Student: This site on a DUF4031 domain-containing protein from Pseudomonadota mixes tryptophan rings with acidic and other polar groups. How does a nanobody cover the greasy surfaces while satisfying the groups that would otherwise bond to water?

The target is: MAVYVDAAIWKWVGHRWCHLLADDTDELHRFAAQLGIKRSSYQGPPKTSAPHYDITGFERDRAVRLGAIECSREEIVAVFRRVRVPRGKMRR

The starting nanobody is: QLQLVESGGGLVQAGGSMRLSCAASGSVDNYALGWHRQAPGKQRELVAGAHRDLTQYDDSVKGRFTISRDNTKNTVYLQMNSLKVEDTAVYYCARAEYIGGPFKYWGQGTQVTVSS

Structure prediction before any mutation:
């Protein structure tokens, strides 16, 4: 199972941010735990359409060392589309 | 859909204090959250932002306003102290769907009026 990150280009609250995604949601949670990210930080259905975590550039660096795949913009969009839940099937 | 409902606005004298609340229908922990305001004839502006335990403030409110959260209540707060007439505006709570996306979810706003 693979875990993915994009570039940390989004400036917010004094940090640069990116996204952490995975093909398997259970693997996503296990990997985020290895980064020290609380489960309460998880973003997924019904709150958002795609399972992911927002992570800082420091967390991204650790993720890459732990085996996360660095994605181009096109690659991360493809992952996002692959893992998103269609709006008609999201919980209300 | 995520719903955001602001409350706590009203009339206050300059130098006074007020706390705004934003009740969310979902988690507020790891999202880009902001309090924005819009004064008559002006563009909407971000005054306070938060993401996890990190915050930022517009220079005009730094030291006077404090953004905070209660994750157990899915509620975001804006504590406003030392209020000035120029703080008069409609205040909006907003959340992005993900980092790098626009603020997508907006409340209806709450009016804050500071009288001299």
């Amino acid at each position: 199972m693979a875990v993915y990150v994009d570039a940390a280009i989004w400036k917010w609250v004094g940090h640069r941010w990116c996204h952490l995604l995975a093909d398997d949601t259970d693997e996503l949670h296990r990997f985020a735990a290895q980064l020290g990210i609380k489960r309460s930080s998880y973003q997924g259905p019904p709150k958002t359409s795609a399972p992911h975590y927002d992570i800082t550039g420091f967390e991204r660096d650790r993720a890459v060392r732990l085996g996360a795949i660095e994605c181009s913009r096109e690659e991360i969009v493809a992952v996002f589309r692959r893992v998103r839940v269609p709006r008609g099937k999201m919980r209300r | 859909q995520l719903q955001l409902v602001e409350s706590g606005g009203g009339l206050v004298q300059a130098g006074g204090s007020m706390r705004l609340s934003c009740a969310a229908s979902g988690s507020v922990d790891n999202y880009a959250l902001g309090w924005h305001r819009q004064a008559p004839g002006k563009q909407r502006e971000l005054v306070a932002g938060a993401h996890r335990d990190l915050t930022q403030y517009d220079d005009s409110v730094k030291g006077r306003f404090t953004i905070s959260r209660d994750n157990t209540k899915n509620t975001v707060y804006l504590q406003m102290n030392s209020l000035k007439v120029e703080d008069t505006a409609v205040y909006y709570c907003a959340r992005a769907e993900y980092i790098g996306g626009p603020f997508k979810y907006w409340g209806q706003g709450t009016q804050v009026t500071v009288s001299s």

Tutor: We can compare variants, each against the best design so far, the baseline. All structures and outcomes here come from a predictive model, so real binding may differ. Numbering runs sequentially along each chain and follows no antibody scheme.

Student: What does R52Y do in the binder's CDR2 loop?

Tutor: Computed binding goes down. R52 lies against target W17 and forms a salt bridge with target E59. Tyrosine has a ring but no positive charge, so the lost pairing is a plausible cause. The variant cannot be placed reliably, which leaves its contacts unknown.

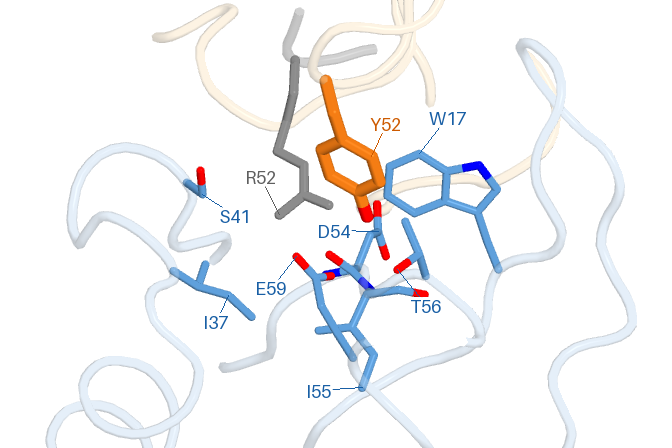
R52Y is laid onto the baseline pose near target W17, D54 and E59, with the old side chain gray, the new one orange and target residues blue. Dashes in these pictures mark polar contacts in a single prediction; only those that persist from model to model count as bonds in the text.

Student: And L54R, in the same loop?

Tutor: It ranks worse. Binder L54 rests on target V13, H15 and W17, a largely nonpolar patch. There is no dependable pose for arginine, but its charge would probably be costly to pull out of water there.

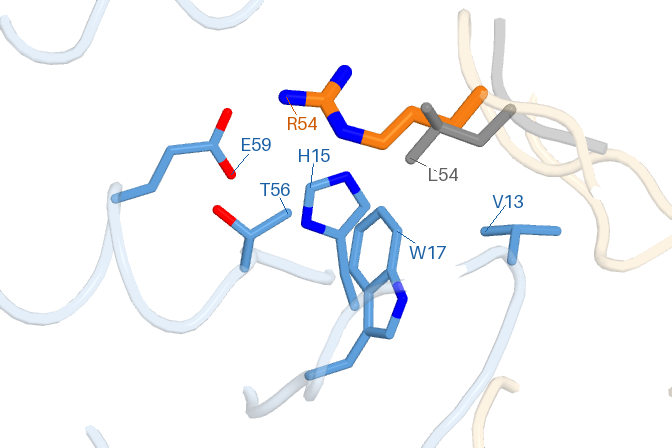
L54R is shown with target V13, H15, W17, T56 and E59.

Student: What about H51N, also in CDR2?

Tutor: The calculation disfavors it. H51 touches target W12, W17 and D54. Asparagine stays polar but lacks the ring, which may matter beside tryptophans. Its placement is too uncertain to check that idea.

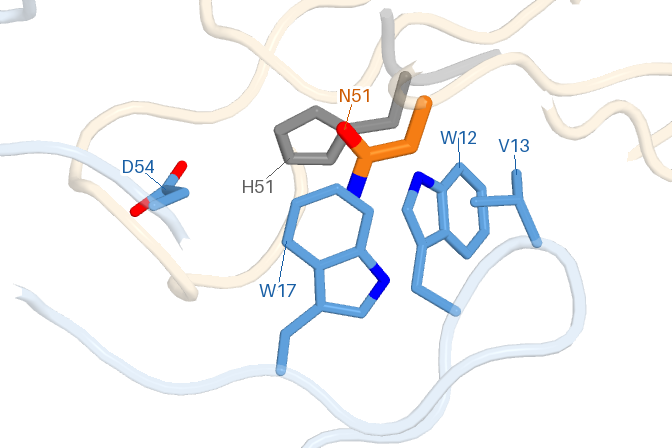
H51N is overlaid on the baseline pose beside target W12, V13, W17 and D54.

Student: How does Y98G in CDR3 fare?

Tutor: Computed binding goes up sharply, and this becomes the baseline. Y98 only grazes target H19 and H52, and glycine makes no lasting contact, so direct contacts do not explain the gain. Removing a bulky ring or freeing the backbone may let the loop settle better.

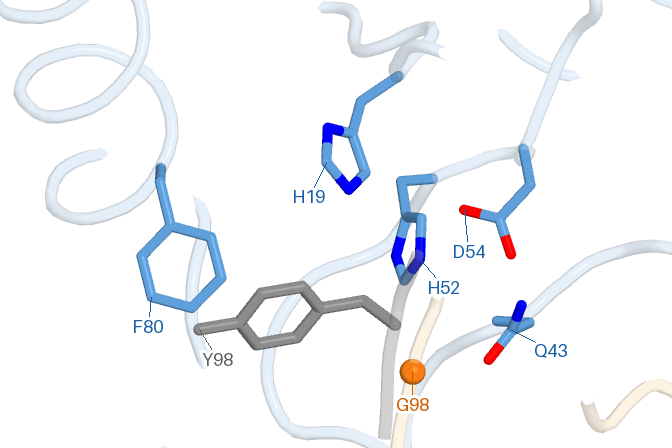
Y98G is shown with target H19, Q43, H52, D54 and F80.

Student: What happens with T55Y in CDR2?

Tutor: The ranking hardly moves, so threonine stays. Both side chains merely brush target V13, and the added ring apparently finds little to cover.

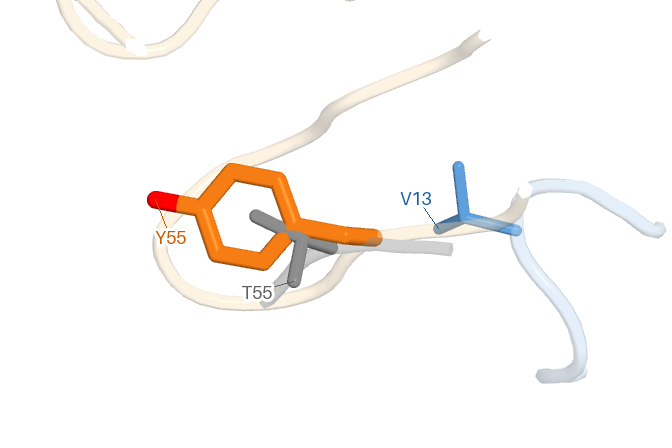
T55Y appears beside target V13.

Student: And A32P in CDR1?

Tutor: It ranks far better and joins Y98G in the baseline. Alanine and proline both sit against target W12. Elsewhere, binder N30 loses its hydrogen bond to the target S41 backbone, and binder H51 leaves W12. Those changes do not account for the gain. Proline restricts the backbone and offers a compact nonpolar ring, so it may hold CDR1 in a suitable shape against the tryptophan.

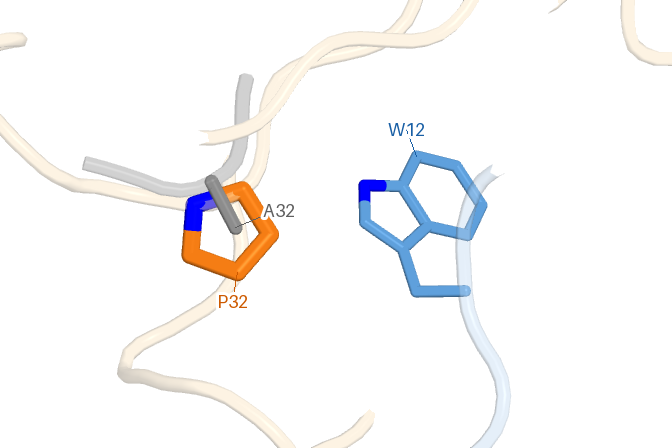
A32P appears beside target W12.

Student: What does P32Y do at that same position?

Tutor: The predicted effect is strongly negative. Tyrosine still touches target W12 and adds a hydrogen bond to target D54. However, binder H51 loses its own bond to D54, binder R52 loses its bond to that residue's backbone, and binder N30 comes off target Q43. The large ring seems to make one bond at the expense of its neighbors' contacts.

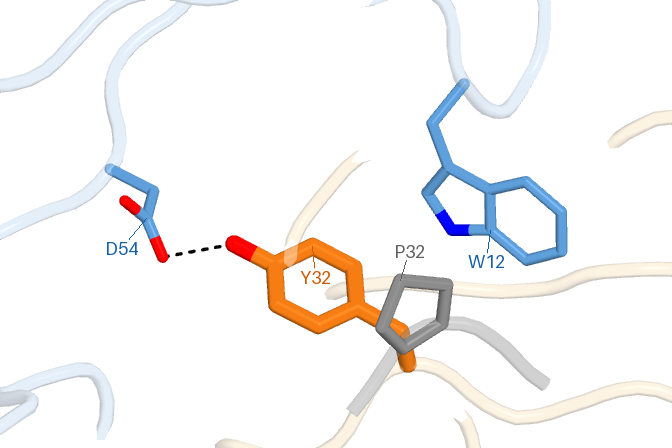
P32Y is shown with target W12 and D54.

Student: How about D29E in CDR1?

Tutor: Computed binding is essentially unchanged, and D29 is kept. In the current baseline it hydrogen-bonds to target K47 through its backbone. Glutamate does the same, which may be why the extra length matters little.

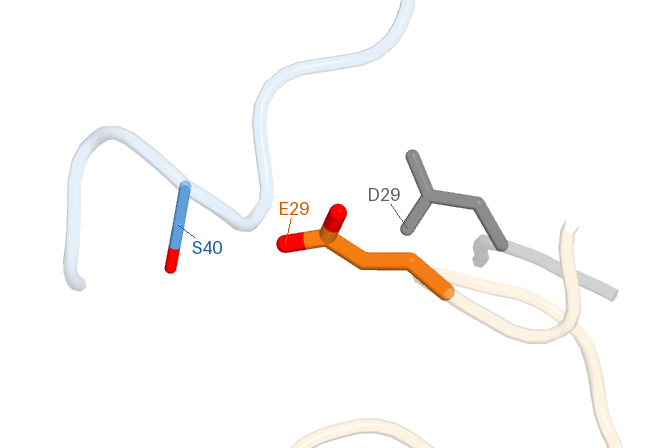
D29E appears near target S40.

Student: Back in CDR2, what comes of H51R?

Tutor: It ranks far worse. H51 lies on target W17 and hydrogen-bonds to target D54. Arginine keeps W17, reaches target W12 and forms a salt bridge with D54, while binder L54 picks up target V13. Yet binder R52 loses its contact with target S41 and its bond to the D54 backbone. The longer side chain may displace its neighbor. With asparagine also disfavored, histidine's size and shape seem to suit this spot.

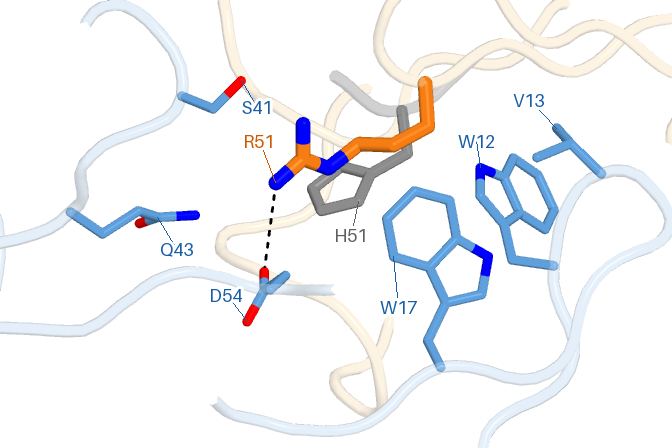
H51R is shown among target W12, V13, W17, S41, Q43 and D54.

Student: And L33I in CDR1?

Tutor: The predicted effect is neutral, so leucine remains. Either isomer only skims target W12, and moving the branch point presumably alters little at the interface.

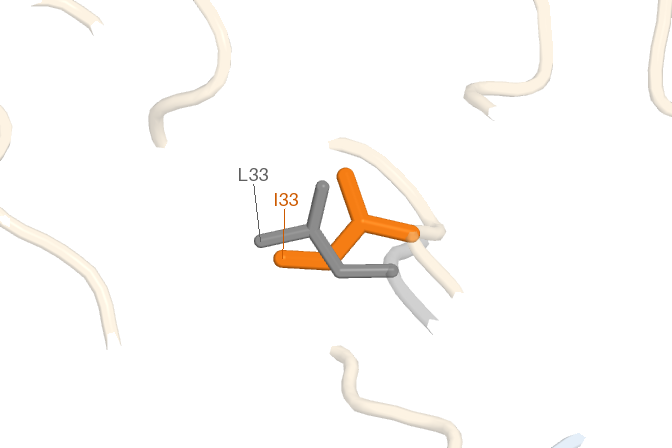
L33I is shown with no target residue near enough to draw.

Student: What does the calculation make of N30Y, in that loop too?

Tutor: It is strongly disfavored. N30 hydrogen-bonds to the target S40 backbone, touches target S41 and Q43, and bonds to target K47 through its own backbone. Tyrosine touches all of these, with a side-chain bond to K47 and a backbone bond to Q43, and binder H51 regains target W12. The bond to S40 is gone, though. A short amide may fit this polar stretch in a way that broader contact cannot replace.

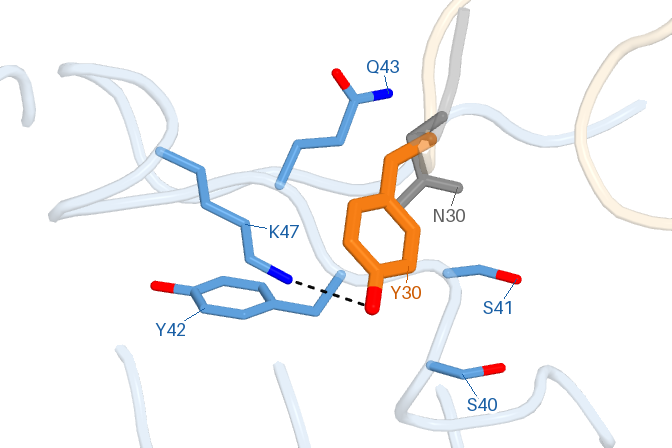
N30Y is shown with target S40, S41, Y42, Q43 and K47.

Student: What about F103L in CDR3?

Tutor: Computed binding goes up, and the mutation is carried forward. Both residues lean on target W12. The difference shows at binder I99, which gives up W12 and gains target C18 and H19. The smaller leucine may let the loop seat differently while still covering the tryptophan.

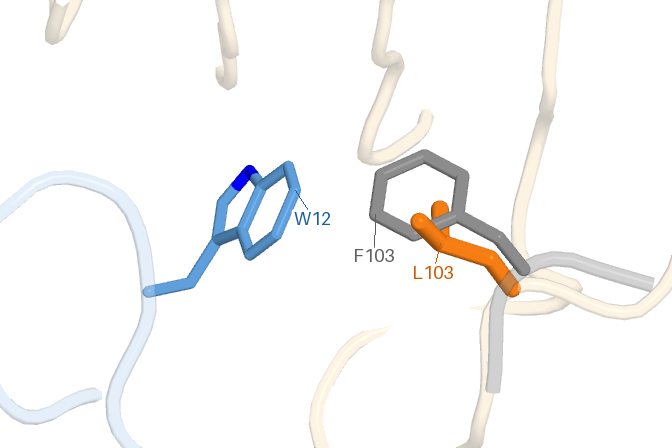
F103L appears beside target W12.

Student: And L103Y?

Tutor: That ranks worse. Tyrosine also contacts target W12, so the contacts alone give no reason. Since leucine outranks both phenylalanine and tyrosine, a smaller aliphatic group seems to fit here better than an aromatic ring.

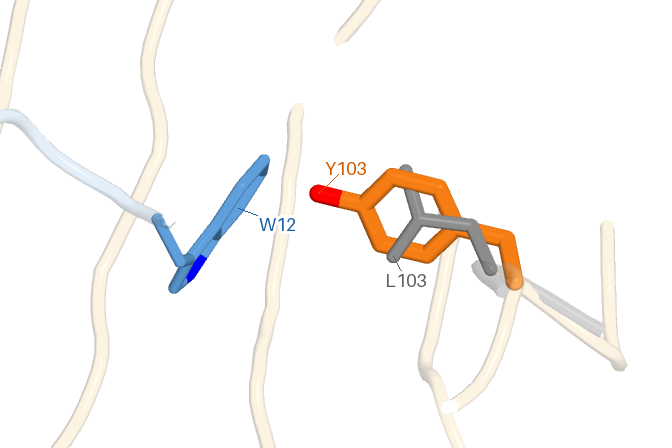
L103Y appears beside target W12.

Student: How does I99P in CDR3 compare?

Tutor: Its predicted effect is negative. I99 nestles among target W10, W17, C18, H19 and D54, and proline retains only D54. It probably cannot reach across that surface, and it may also bend the loop unfavorably.

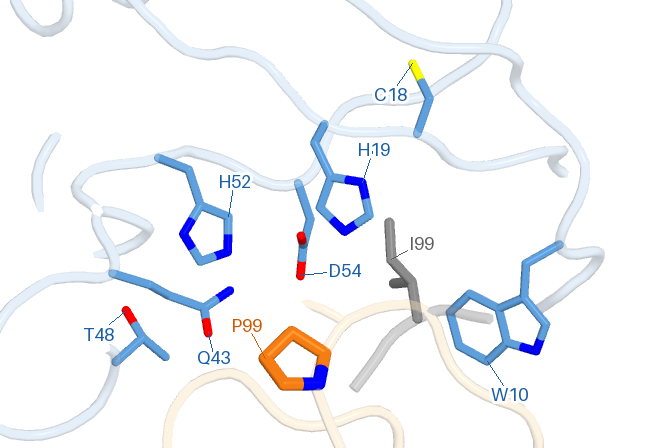
I99P is shown with target residues including W10, C18, H19 and D54.

Student: What follows from Q56D in CDR2?

Tutor: It ranks about level, and glutamine stays. Q56 touches target V13 and hydrogen-bonds to the target G14 backbone. Aspartate keeps the first contact and loses the bond. That bond may be worth little because water can replace it.

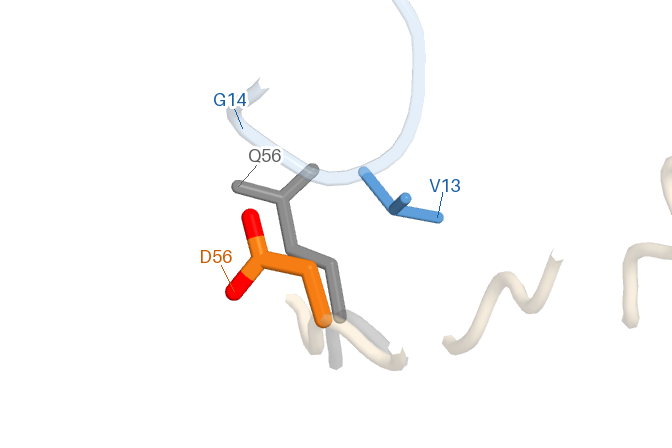
Q56D is shown with target V13 and G14.

Student: Returning to CDR3, what about I99V?

Tutor: Computed binding holds roughly steady, so I99 is retained. Valine loses target C18 but still meets target W10, W17, H19 and D54. Binder N30 also loses its backbone bond to target K47. Unlike proline, this shorter branched side chain preserves most of the packing, which appears to be enough.

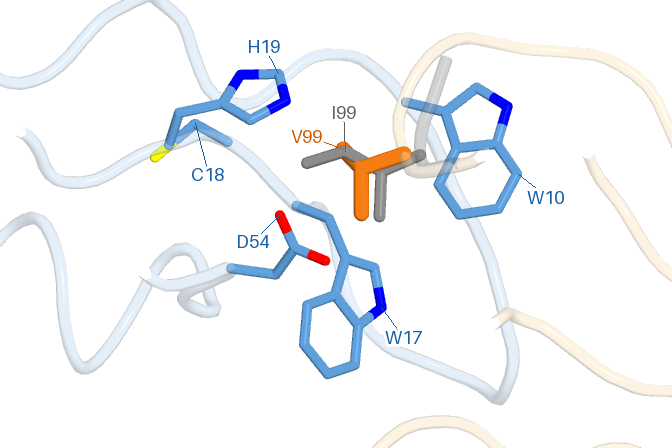
I99V is shown among target W10, W17, C18, H19 and D54.

Student: And Y31H in CDR1?

Tutor: The calculation has no clear preference, and Y31 stays. Both rings lie against target K47. Histidine adds a hydrogen bond to that lysine, as does binder S27, while binder N30 loses its backbone bond to it. The gains and the loss may roughly cancel.

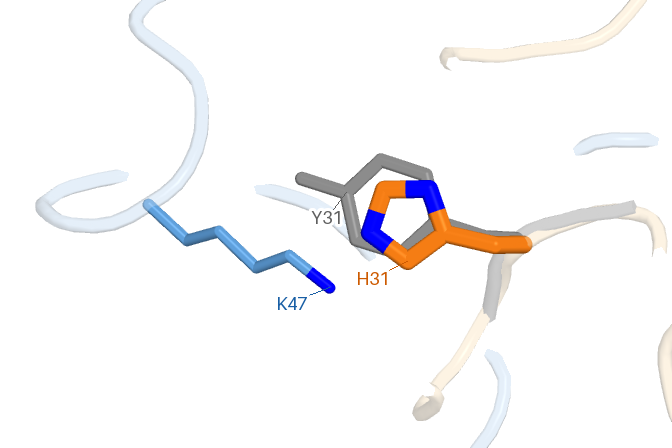
Y31H appears beside target K47.

Student: What does G100A do in CDR3?

Tutor: It makes little predicted difference, leaving glycine in place. G100 scarcely reaches target W10, whereas alanine's methyl group rests on it. Meanwhile binder I99 gains target W12 and loses target C18, so the packing seems to be redistributed without improving.

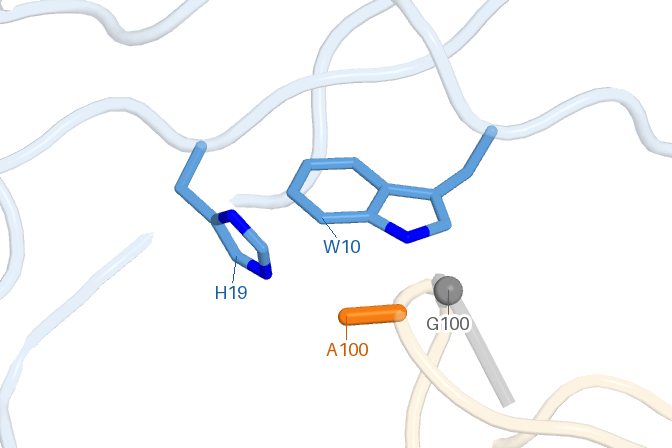
G100A is shown with target W10 and H19.

Student: And A50M in CDR2?

Tutor: It ranks about the same, so alanine is kept. Both residues hydrogen-bond to target W12 through their backbone, and methionine's longer side chain adds no contact.

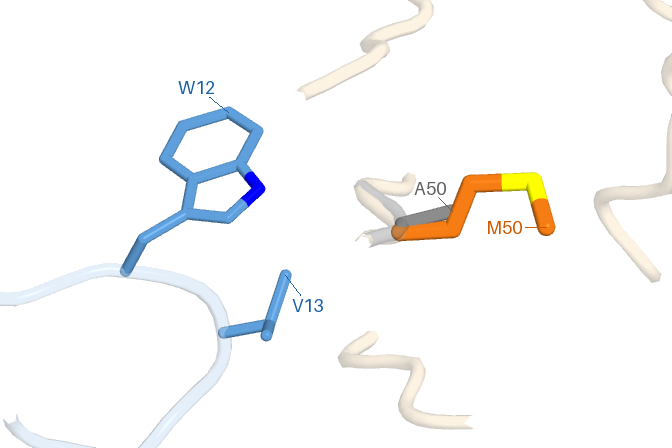
A50M is shown with target W12 and V13.

Student: Which design comes out best overall?

Tutor: The one carrying A32P+Y98G+F103L. It ranks far better than the start, and its interface is predicted with confidence.

Its sequence is: QLQLVESGGGLVQAGGSMRLSCAASGSVDNYPLGWHRQAPGKQRELVAGAHRDLTQYDDSVKGRFTISRDNTKNTVYLQMNSLKVEDTAVYYCARAEGIGGPLKYWGQGTQVTVSS

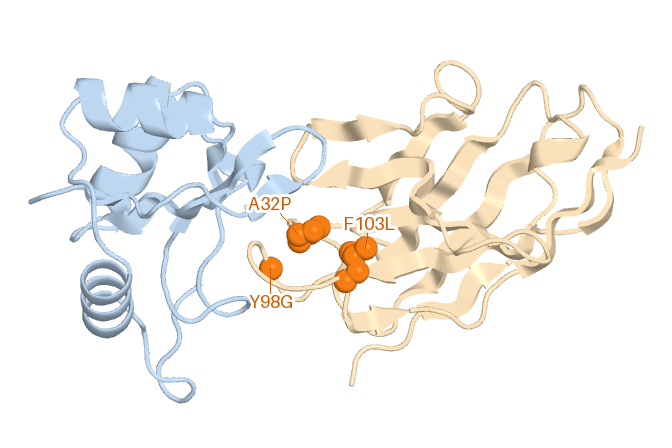
The whole complex is shown with the target pale blue, the binder pale orange and the side chains of A32P+Y98G+F103L as orange spheres.

Student: So what does this target want from a binder?

Tutor: The predictions favor compact nonpolar side chains against its tryptophans. Binder P32 covers target W10 and W12, binder L103 joins framework L46 on W12, and binder L54 lies on target H15 and W17. Isoleucine or valine at binder position 99 spans target W10, W17 and H19. Beside it, at 98, glycine is much preferred to tyrosine despite making no steady contact.

For the polar groups, the calculation favors binder H51 bonded to target D54, binder R52 paired with target E59, and binder N30 bonded to the target S40 backbone. Binder positions 29, 31, 33, 50, 55, 56 and 100 each tolerate the one substitution examined.

The predictions argue against tyrosine at binder positions 30, 32, 52 and 103, arginine at 51 or 54, asparagine at 51 and proline at 99. They also suggest judging any new hydrogen bond or salt bridge together with the contacts that are lost when it forms.